# Mutating a nanobody against acyl carrier protein

The target was acyl carrier protein from Alphaproteobacteria bacterium: MAGRTSAEHVSNDEESCLPPARVTEADIRDWCIAYLQKTVDNPSIAIGPEANFAELGLDSATSAYFIVELEEWLDAELRPELVFEYPTISALAHFIAHAEGGIPDAGSG

The starting nanobody, numbered sequentially along its chain, was: DVQLVESGGGLVQPGGSLRLSCAASESIANIRRMAWYRQGPGEQRELVAVIMEDGLQAYADSVKGRFTISRDNAKNMVYLLMSNLRPEDTAVYYCNRRRSGPWGQGTQVTVSS

Structure prediction before any mutation:
Amino acid sequence: MAGRTSAEHVSNDEESCLPPARVTEADIRDWCIAYLQKTVDNPSIAIGPEANFAELGLDSATSAYFIVELEEWLDAELRPELVFEYPTISALAHFIAHAEGGIPDAGSG
Amino acid sequence: DVQLVESGGGLVQPGGSLRLSCAASESIANIRRMAWYRQGPGEQRELVAVIMEDGLQAYADSVKGRFTISRDNAKNMVYLLMSNLRPEDTAVYYCNRRRSGPWGQGTQVTVSS
């Protein structure tokens, strides 16, 4: 069901002063989309939350590189296999957001 | 914590080769990921290559086809073989498990004619 993949930036409303207290599932999703758009040389492939990593051209090697960059942004530890266990951006973001100790609070320091 | 000591850097001409070494103070056999990072003058530290415990390797686009990461678990060593070096590869190279861990002193690679 891909019915709400576009234009529903409800959280993108004028809440640019969002507290940085905690990285949310939506934050992780948005980061992944932005990162992959910069990484994919030809973004003619639509990159949205249901995008499949393999269809974006990620193989085992580039998935490992992606995961390392993501964990560095989160200041967390992630296994590269997560890209295959959770093969869409939304599935990966959901898993990470619900993983204990995987989402740092703002001001941790 | 595993201490990591980088070596093997130096001054090379464009097109040249170097092999960097990373000596670990403890066994790396159970460490899921080892990586090389680099930091050029005035730049942020960037990931260059990563090798997983199962041998899977991954590289930044800028070094694909020119650099090879490897690990020798029996010797507690990680290597970075750099070929066809370019001036933009000039940087201090660091070995680490992840960016947030403690950093060693690194090893300087300078590519210049």
């Amino acid at each position: 069901m891909a019915g709400r993949t576009s234009a529903e930036h409800v959280s993108n409303d004028e809440e640019s002063c969002l507290p940085p207290a905690r990285v949310t599932e939506a934050d992780i999703r948005d980061w992944c989309i932005a990162y992959l758009q910069k990484t994919v040389d030809n973004p003619s492939i639509a990159i949205g939350p249901e995008a499949n990593f393999a269809e974006l051209g990620l193989d085992s090697a580039t998935s490992a590189y992606f995961i390392v960059e993501l964990e560095e942004w989160l200041d967390a530890e992630l296994r590269p296999e997560l890209v295959f266990e959770y093969p869409t951006i939304s599935a990966l973001a959901h898993f990470i957001a619900h993983a204990e100790g995987g989402i740092p609070d703002a001001g941790s320091g | 914590d595993v201490q990591l000591v980088e070596s093997g850097g130096g001054l090379v001409q464009p097109g040249g080769s170097l092999r960097l070494s990373c000596a670990a103070s403890e066994s790396i056999a159970n460490i899921r990921r080892m990586a090389w990072y680099r930091q050029g003058p005035g730049e942020q530290r960037e990931l260059v290559a990563v090798i997983m415990e199962d041998g899977l390797q991954a590289y930044a686009d800028s070094v694909k086809g020119r650099f090879t990461i490897s690990r020798d678990n029996a010797k507690n060593m990680v290597y970075l073989l750099m070929s066809n070096l370019r001036p933009e590869d000039t940087a201090v190279y660091y070995c680490n498990r992840r960016r947030s861990g403690p950093w060693g002193q690194g090893t300087q690679v300078t590519v210049s004619s």

All structures and changes in binding described here were computed, not measured.

1. A58I/R99N was likely detrimental to binding, relative to the starting design. In the binder, Ala58 of CDR2 had rested against target Ala61 and Tyr65, and Arg99 of CDR3 had formed a salt bridge with target Glu72. The candidate could not be placed reliably on the target. Crowding by isoleucine and loss of the charge were both plausible causes, and the starting design remained the incumbent.

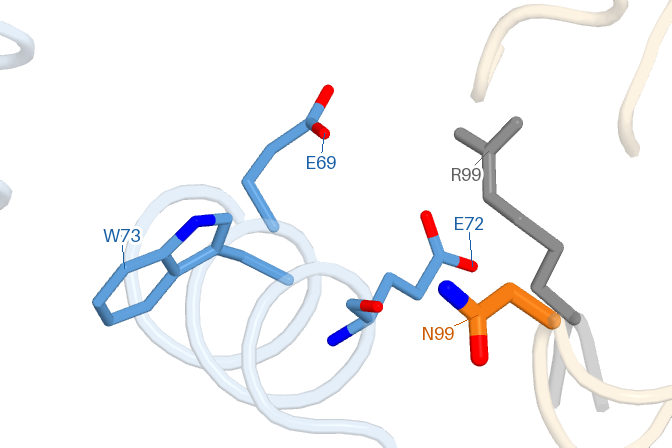
R99N laid onto the earlier pose, with the old side chain gray, the new one orange, and target Glu69, Glu72 and Trp73 blue. The close-ups each come from a single predicted structure, whose polar contacts are dashed; the text follows the consensus of the predictions, so the two can differ.

2. Introduced into the binder, Y59W left predicted affinity about the same. Tyr59 of CDR2 only grazed target Tyr65, and the larger tryptophan did likewise. Binder Ala58 gained packing against target Ala64, while the binder's Arg33 and Leu56 lost theirs against target Val68 and Ser60/Ala61, respectively. The mutation was not kept.

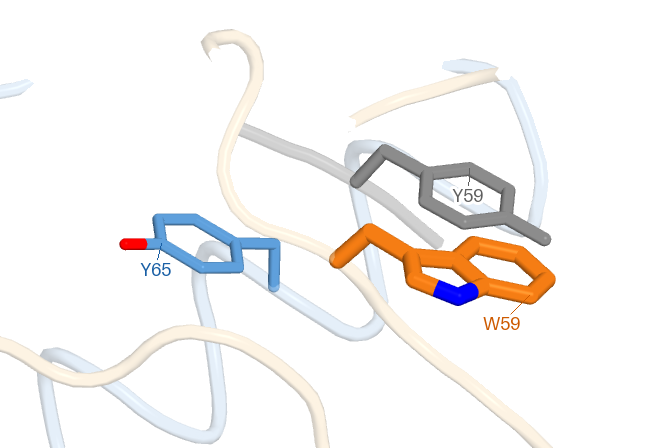
Y59W beside target Tyr65.

3. Judged against the incumbent, the R98Q/S100G candidate had a looser predicted hold. In CDR3, Arg98 had formed a salt bridge with target Glu77 and a hydrogen bond to the backbone of target Ala76, while Ser100 merely brushed target Asp75. No dependable binding geometry emerged. Glutamine removes a charge and glycine makes a loop more flexible, so either could have contributed.

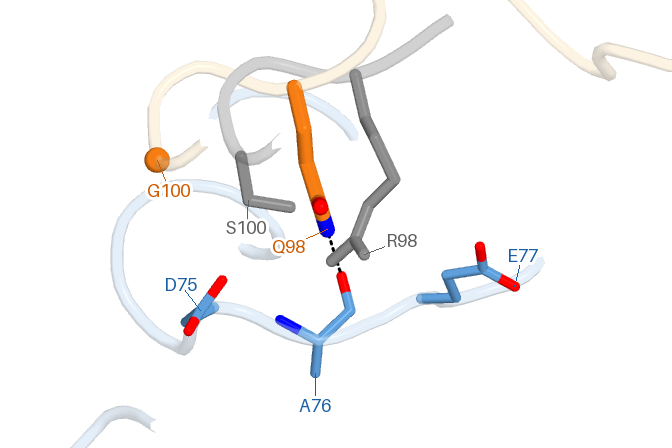
R98Q/S100G with target Asp75, Ala76 and Glu77.

4. Carrying S100N, the nanobody was expected to bind about as well as the incumbent. The longer amide side chain hydrogen-bonded to target Asp75 and packed against it, where serine had hardly reached. Binder Arg32 also gained a salt bridge with target Glu77. These contacts looked useful but brought no clear advantage, and serine stayed.

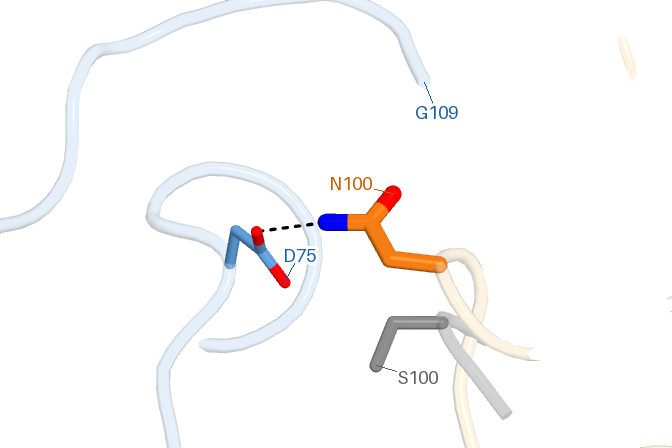
S100N with target Asp75 and Gly109.

5. R98N was likely harmful to binding, compared with the incumbent. Asparagine has neither the reach nor the charge with which this CDR3 arginine had engaged target Ala76 and Glu77. With only one mutation, the loss belonged to position 98, although the modelled complex was too uncertain to reveal the mechanism.

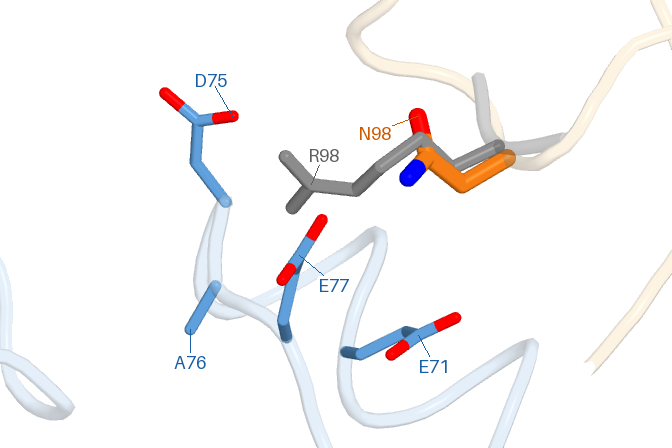
R98N laid onto the earlier pose, with target Glu71, Asp75, Ala76 and Glu77.

6. Introducing R98E compromised the computed affinity. It put a negative charge where the binder had faced target Glu77, with target Asp75 nearby. Repulsion between carboxylates was a reasonable inference, though the candidate yielded no trustworthy pose in which to check it.

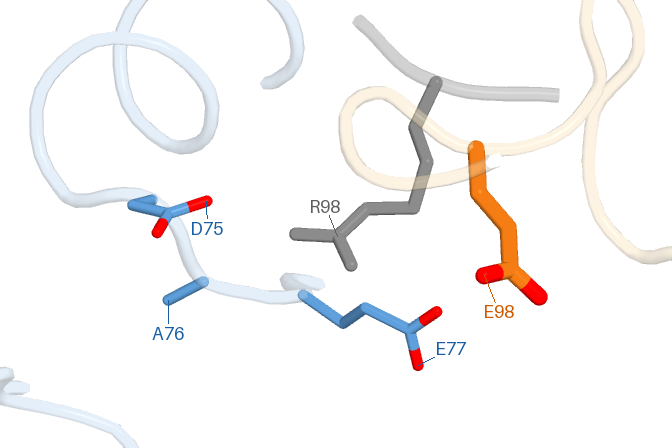
R98E laid onto the earlier pose, with target Asp75, Ala76 and Glu77.

7. The L56H/Q57V candidate's modelled grip was looser than the incumbent's. Both mutations fell in CDR2, where Leu56 had lain against target Ser60 and Ala61, and Gln57 had scarcely met that same alanine. The new contacts could not be established. Losing leucine's packing seemed the likelier cause, but this pair could not separate the two effects.

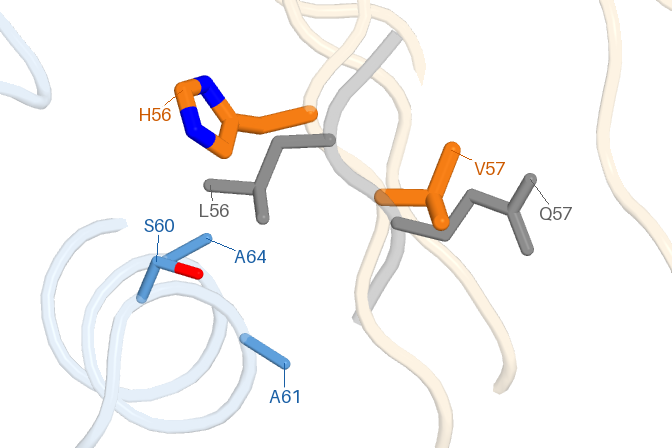
L56H/Q57V near target Ser60, Ala61 and Ala64.

8. With L56M/Y59T, the nanobody was predicted to be a weaker binder than the incumbent. A flexible methionine replaced the branched leucine against target Ser60 and Ala61, and threonine removed the aromatic ring near target Tyr65. The candidate's placement was uncertain, leaving it open which CDR2 change mattered.

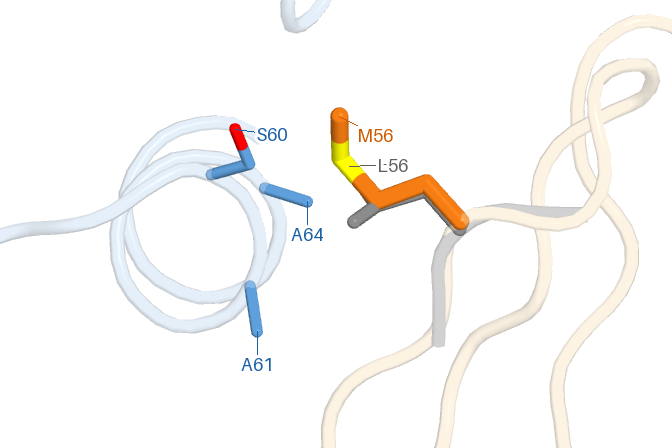
L56M laid onto the earlier pose, with target Ser60, Ala61 and Ala64.

9. R98K was likely neutral for binding, relative to the incumbent. Lysine made no persistent target contact, giving up arginine's bonds to target Ala76 and Glu77 at no evident cost. Since asparagine and glutamate had both done worse, positive charge near this acidic loop may have mattered more than a particular salt bridge, at least in the starting design. Arginine was retained.

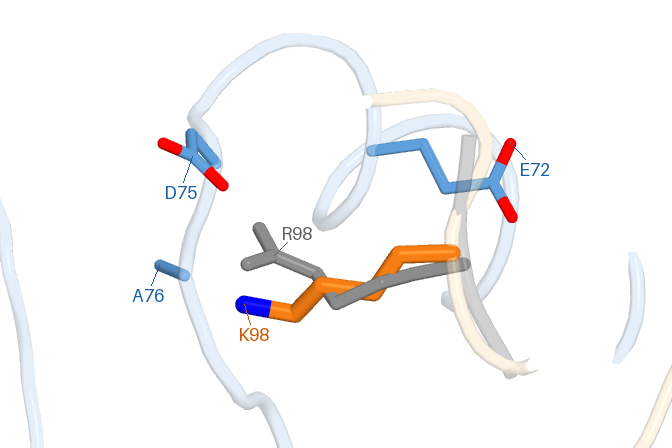
R98K with target Glu72, Asp75 and Ala76, the old binder laid onto the new pose.

10. On its own, L56H lowered the expected affinity. Histidine is more polar and rigid than leucine, and perhaps suited the small surface of target Ser60 and Ala61 poorly, although no reliable complex was obtained. This mutation was therefore enough to cause a loss without the Q57V that accompanied it in candidate 7.

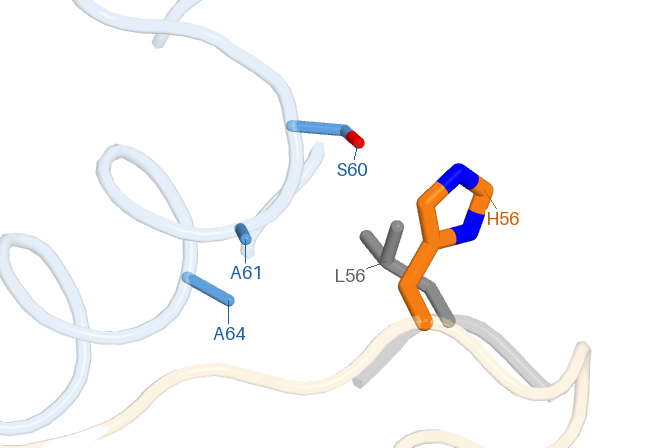
L56H near target Ser60, Ala61 and Ala64.

11. Against the incumbent, the M52R/R99L candidate was predicted to hold the target less firmly. Met52 of CDR2 had packed against target Pro80, and Arg99 of CDR3 had paired with target Glu72. The mutations offered a charge to a nonpolar ring and a hydrocarbon to a carboxylate. Either mismatch might have been responsible, as the new interface was unresolved.

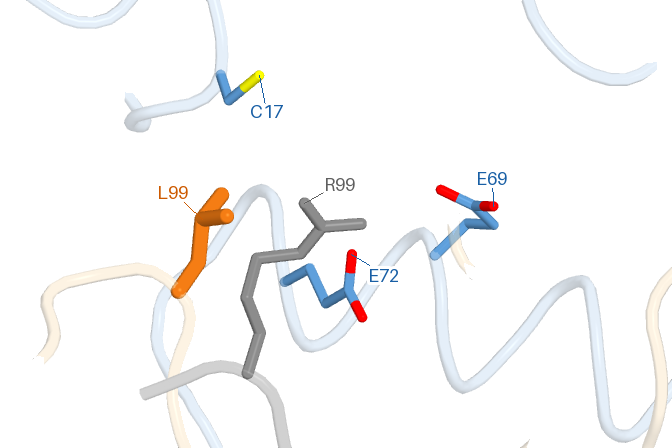
R99L with target Cys17, Glu69 and Glu72.

12. Carrying R33K, the nanobody was expected to be a far stronger binder than the incumbent. Arg33 of CDR1 had leaned on target Val68 and formed a salt bridge with target Glu71. Lysine gave up the valine contact but bridged both Glu71 and Glu72 on the target helix, suggesting that its compact charged tip fitted better between them. Binder Arg32 gained packing and a salt bridge with target Glu77, binder Leu56 moved from target Ser60 and Ala61 to Pro80, and binder Ala58 left target Ala61. One conservative mutation had thus reorganized contacts across the interface, and this candidate became the incumbent.

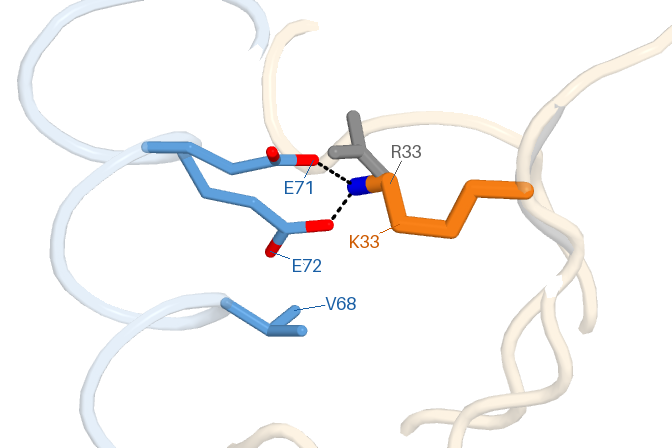
R33K with target Val68, Glu71 and Glu72, the old binder laid onto the new pose.

13. K33I/R98H was likely very damaging to binding, relative to the new incumbent. Isoleucine could not reproduce the salt bridges from binder Lys33 to target Glu71 and Glu72, whereas binder Arg98 by now only skimmed target Glu72 and Asp75. That pointed toward position 33, but a double mutation with no credible pose could not settle the matter.

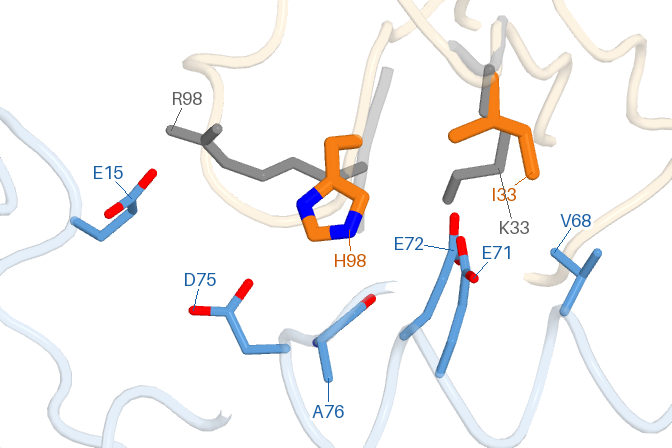
K33I/R98H laid onto the earlier pose, with target residues including Val68, Glu71, Glu72 and Asp75.

14. Introduced together, Y59G/R99I reduced the predicted affinity. Binder Arg99 had been bridging target Glu69 and Glu72, but isoleucine offered only packing against target Glu72 and Asp75. Glycine, like tyrosine, hardly touched target Tyr65. As the pose shifted, target Glu72 also lost its salt bridge with binder Lys33 and its hydrogen bond with binder Tyr37, and CDR2 traded target Pro80 for Ser60 and Ala61. Disruption of that polar network was a plausible explanation.

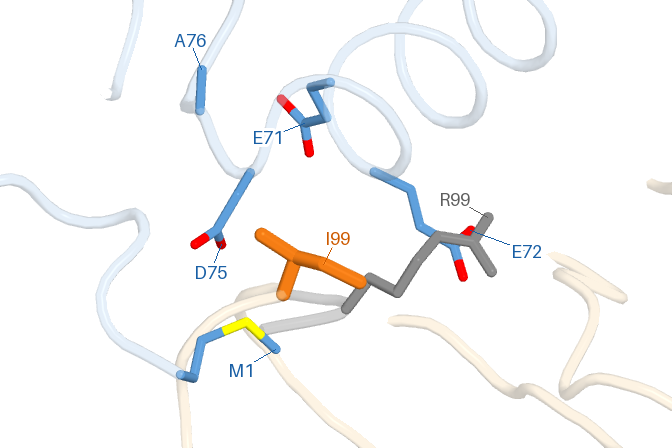
R99I with target residues including Glu71, Glu72 and Asp75, the old binder laid onto the new pose.

15. The Y59G/G101Y candidate's computed hold was neither clearly firmer nor looser than the incumbent's. Binder position 59 still grazed target Tyr65, and CDR3 position 101 made no lasting contact before or after. The pose shifted, exchanging packing on target Ala64 and Pro80 for contacts with target Ser60, Ala61 and Val68. Neither mutation was kept, but the tolerance of glycine here cast suspicion on R99I in candidate 14.

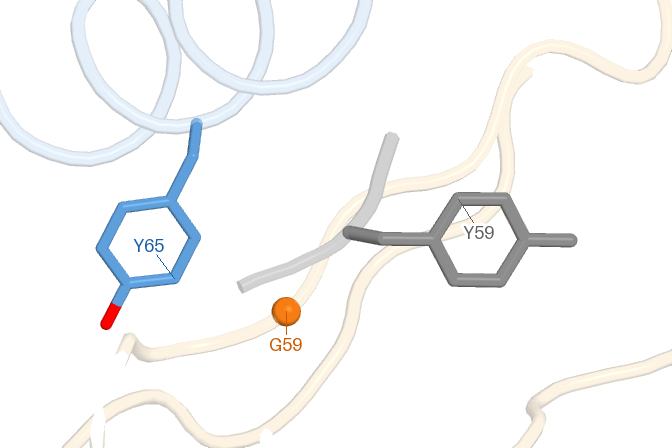
Y59G beside target Tyr65.

16. With Y59L, the nanobody was predicted to be a weaker binder than the incumbent. Leucine kept the same glancing approach to target Tyr65, and binder Ala58 gained packing against target Ala61. The contacts did not explain the loss.

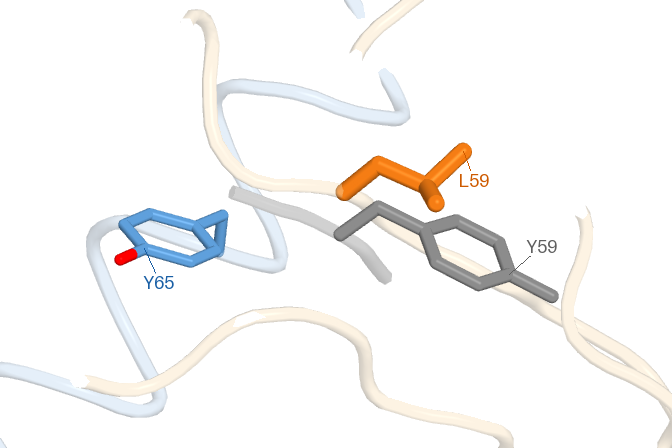
Y59L beside target Tyr65.

17. K33P/Y59S was likely highly detrimental to binding, compared with the incumbent. Proline removed the charge that had paired with target Glu71 and Glu72 and may have distorted CDR1, while serine replaced the peripheral ring near target Tyr65. No convincing complex emerged. Both large losses involved replacing binder Lys33, though never alone.

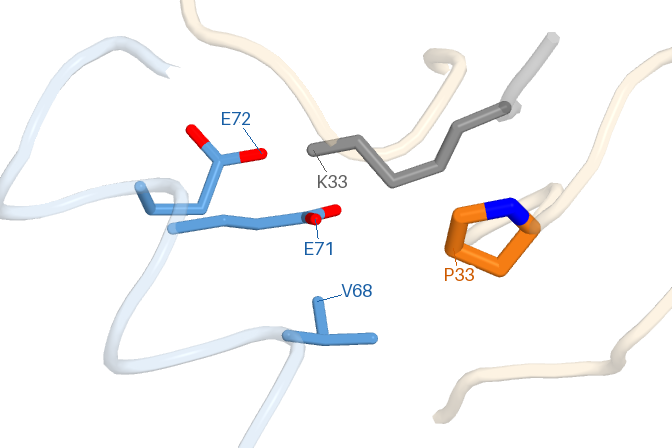
K33P with target Val68, Glu71 and Glu72.

18. Introduced into the binder, R98S/S100N improved the predicted affinity. In CDR3, Ser98 stayed marginal, as the arginine had become, just brushing target Glu72. Binder Asn100 went beyond serine's faint contact, packing against target Asp75 and hydrogen-bonding to both it and the backbone of target Glu72. Binder Lys33 also gained packing against target Val68. S100N alone had been neutral in the starting design, so the gain could have reflected R98S, the Lys33 background or their combination with the asparagine. Both mutations were carried forward.

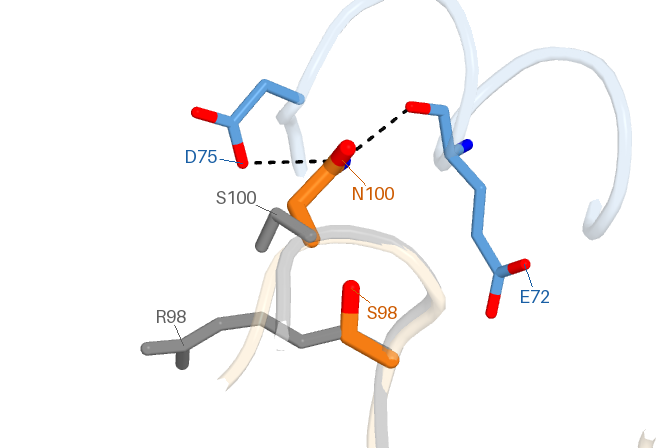
R98S/S100N with target Glu72 and Asp75, the old binder laid onto the new pose.

19. Judged against that incumbent, the M52F/Q57E candidate had a firmer predicted hold. Met52 of CDR2 no longer made steady contact, whereas phenylalanine settled against target Val68 and Pro80. Binder Glu57, like the glutamine before it, scarcely reached target Ala61. A broad aromatic ring covering two nonpolar residues was the more apparent explanation, although neither mutation was tested alone. Both were kept.

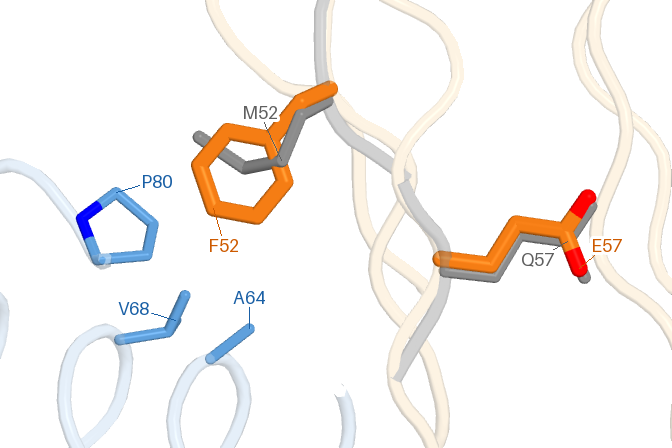
M52F/Q57E with target Ala64, Val68 and Pro80.

The best design overall was candidate 19, which carried R33K/M52F/Q57E/R98S/S100N and had a confidently modelled interface. It was predicted to bind far better than the starting nanobody.

Its sequence was: DVQLVESGGGLVQPGGSLRLSCAASESIANIRKMAWYRQGPGEQRELVAVIFEDGLEAYADSVKGRFTISRDNAKNMVYLLMSNLRPEDTAVYYCNRSRNGPWGQGTQVTVSS

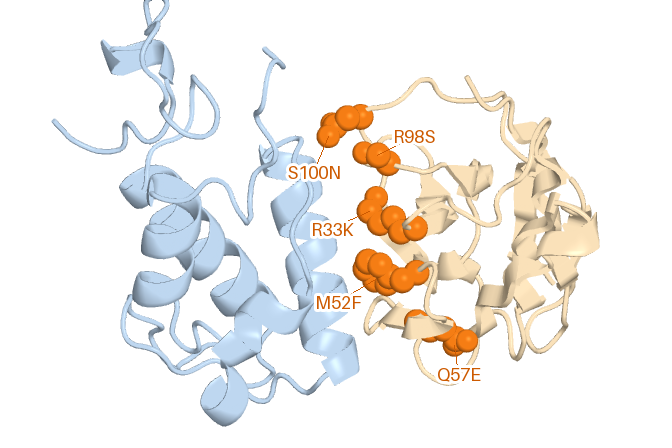
The whole final complex, with the target pale blue, the binder pale orange and the side chains that differ from the start as orange spheres.

The predictions favored, first, well-placed positive charges against the target's acidic residues. Lysine suited binder position 33 much better than arginine and paired with target Glu71 and Glu72. Binder Arg99 bridged target Glu69 and Glu72, and binder Arg32 bridged target Glu71 and Glu77. Neutral hydrogen-bonding side chains completed the network, with the binder's framework Tyr37 engaging target Glu72 and its Asn100 reaching target Asp75 and the Glu72 backbone.

They also favored nonpolar side chains over the adjoining surface. The binder's Phe52, Val50 and Leu56 together covered target Ala64, Val68 and Pro80. Its Leu47, Ala58 and Ala60 gathered around target Tyr65, with Leu47 adding a backbone hydrogen bond. Binder positions 32, 37, 47, 50 and 60 were never mutated, so their roles rested on modelled contacts alone.

The predictions disfavored candidates that removed the charge at binder position 33 or 99, replaced Leu56, or put arginine at 52 or isoleucine at 58, although of these changes only L56H was isolated. Binder position 98 seemed to need a positive charge at first, but accepted serine alongside Lys33 and Asn100, and changes at 59 brought no gain. Overall, the favored binder met the target's glutamates with lysine and arginine, its Asp75 with an amide, and its Val68 and Pro80 with an aromatic ring.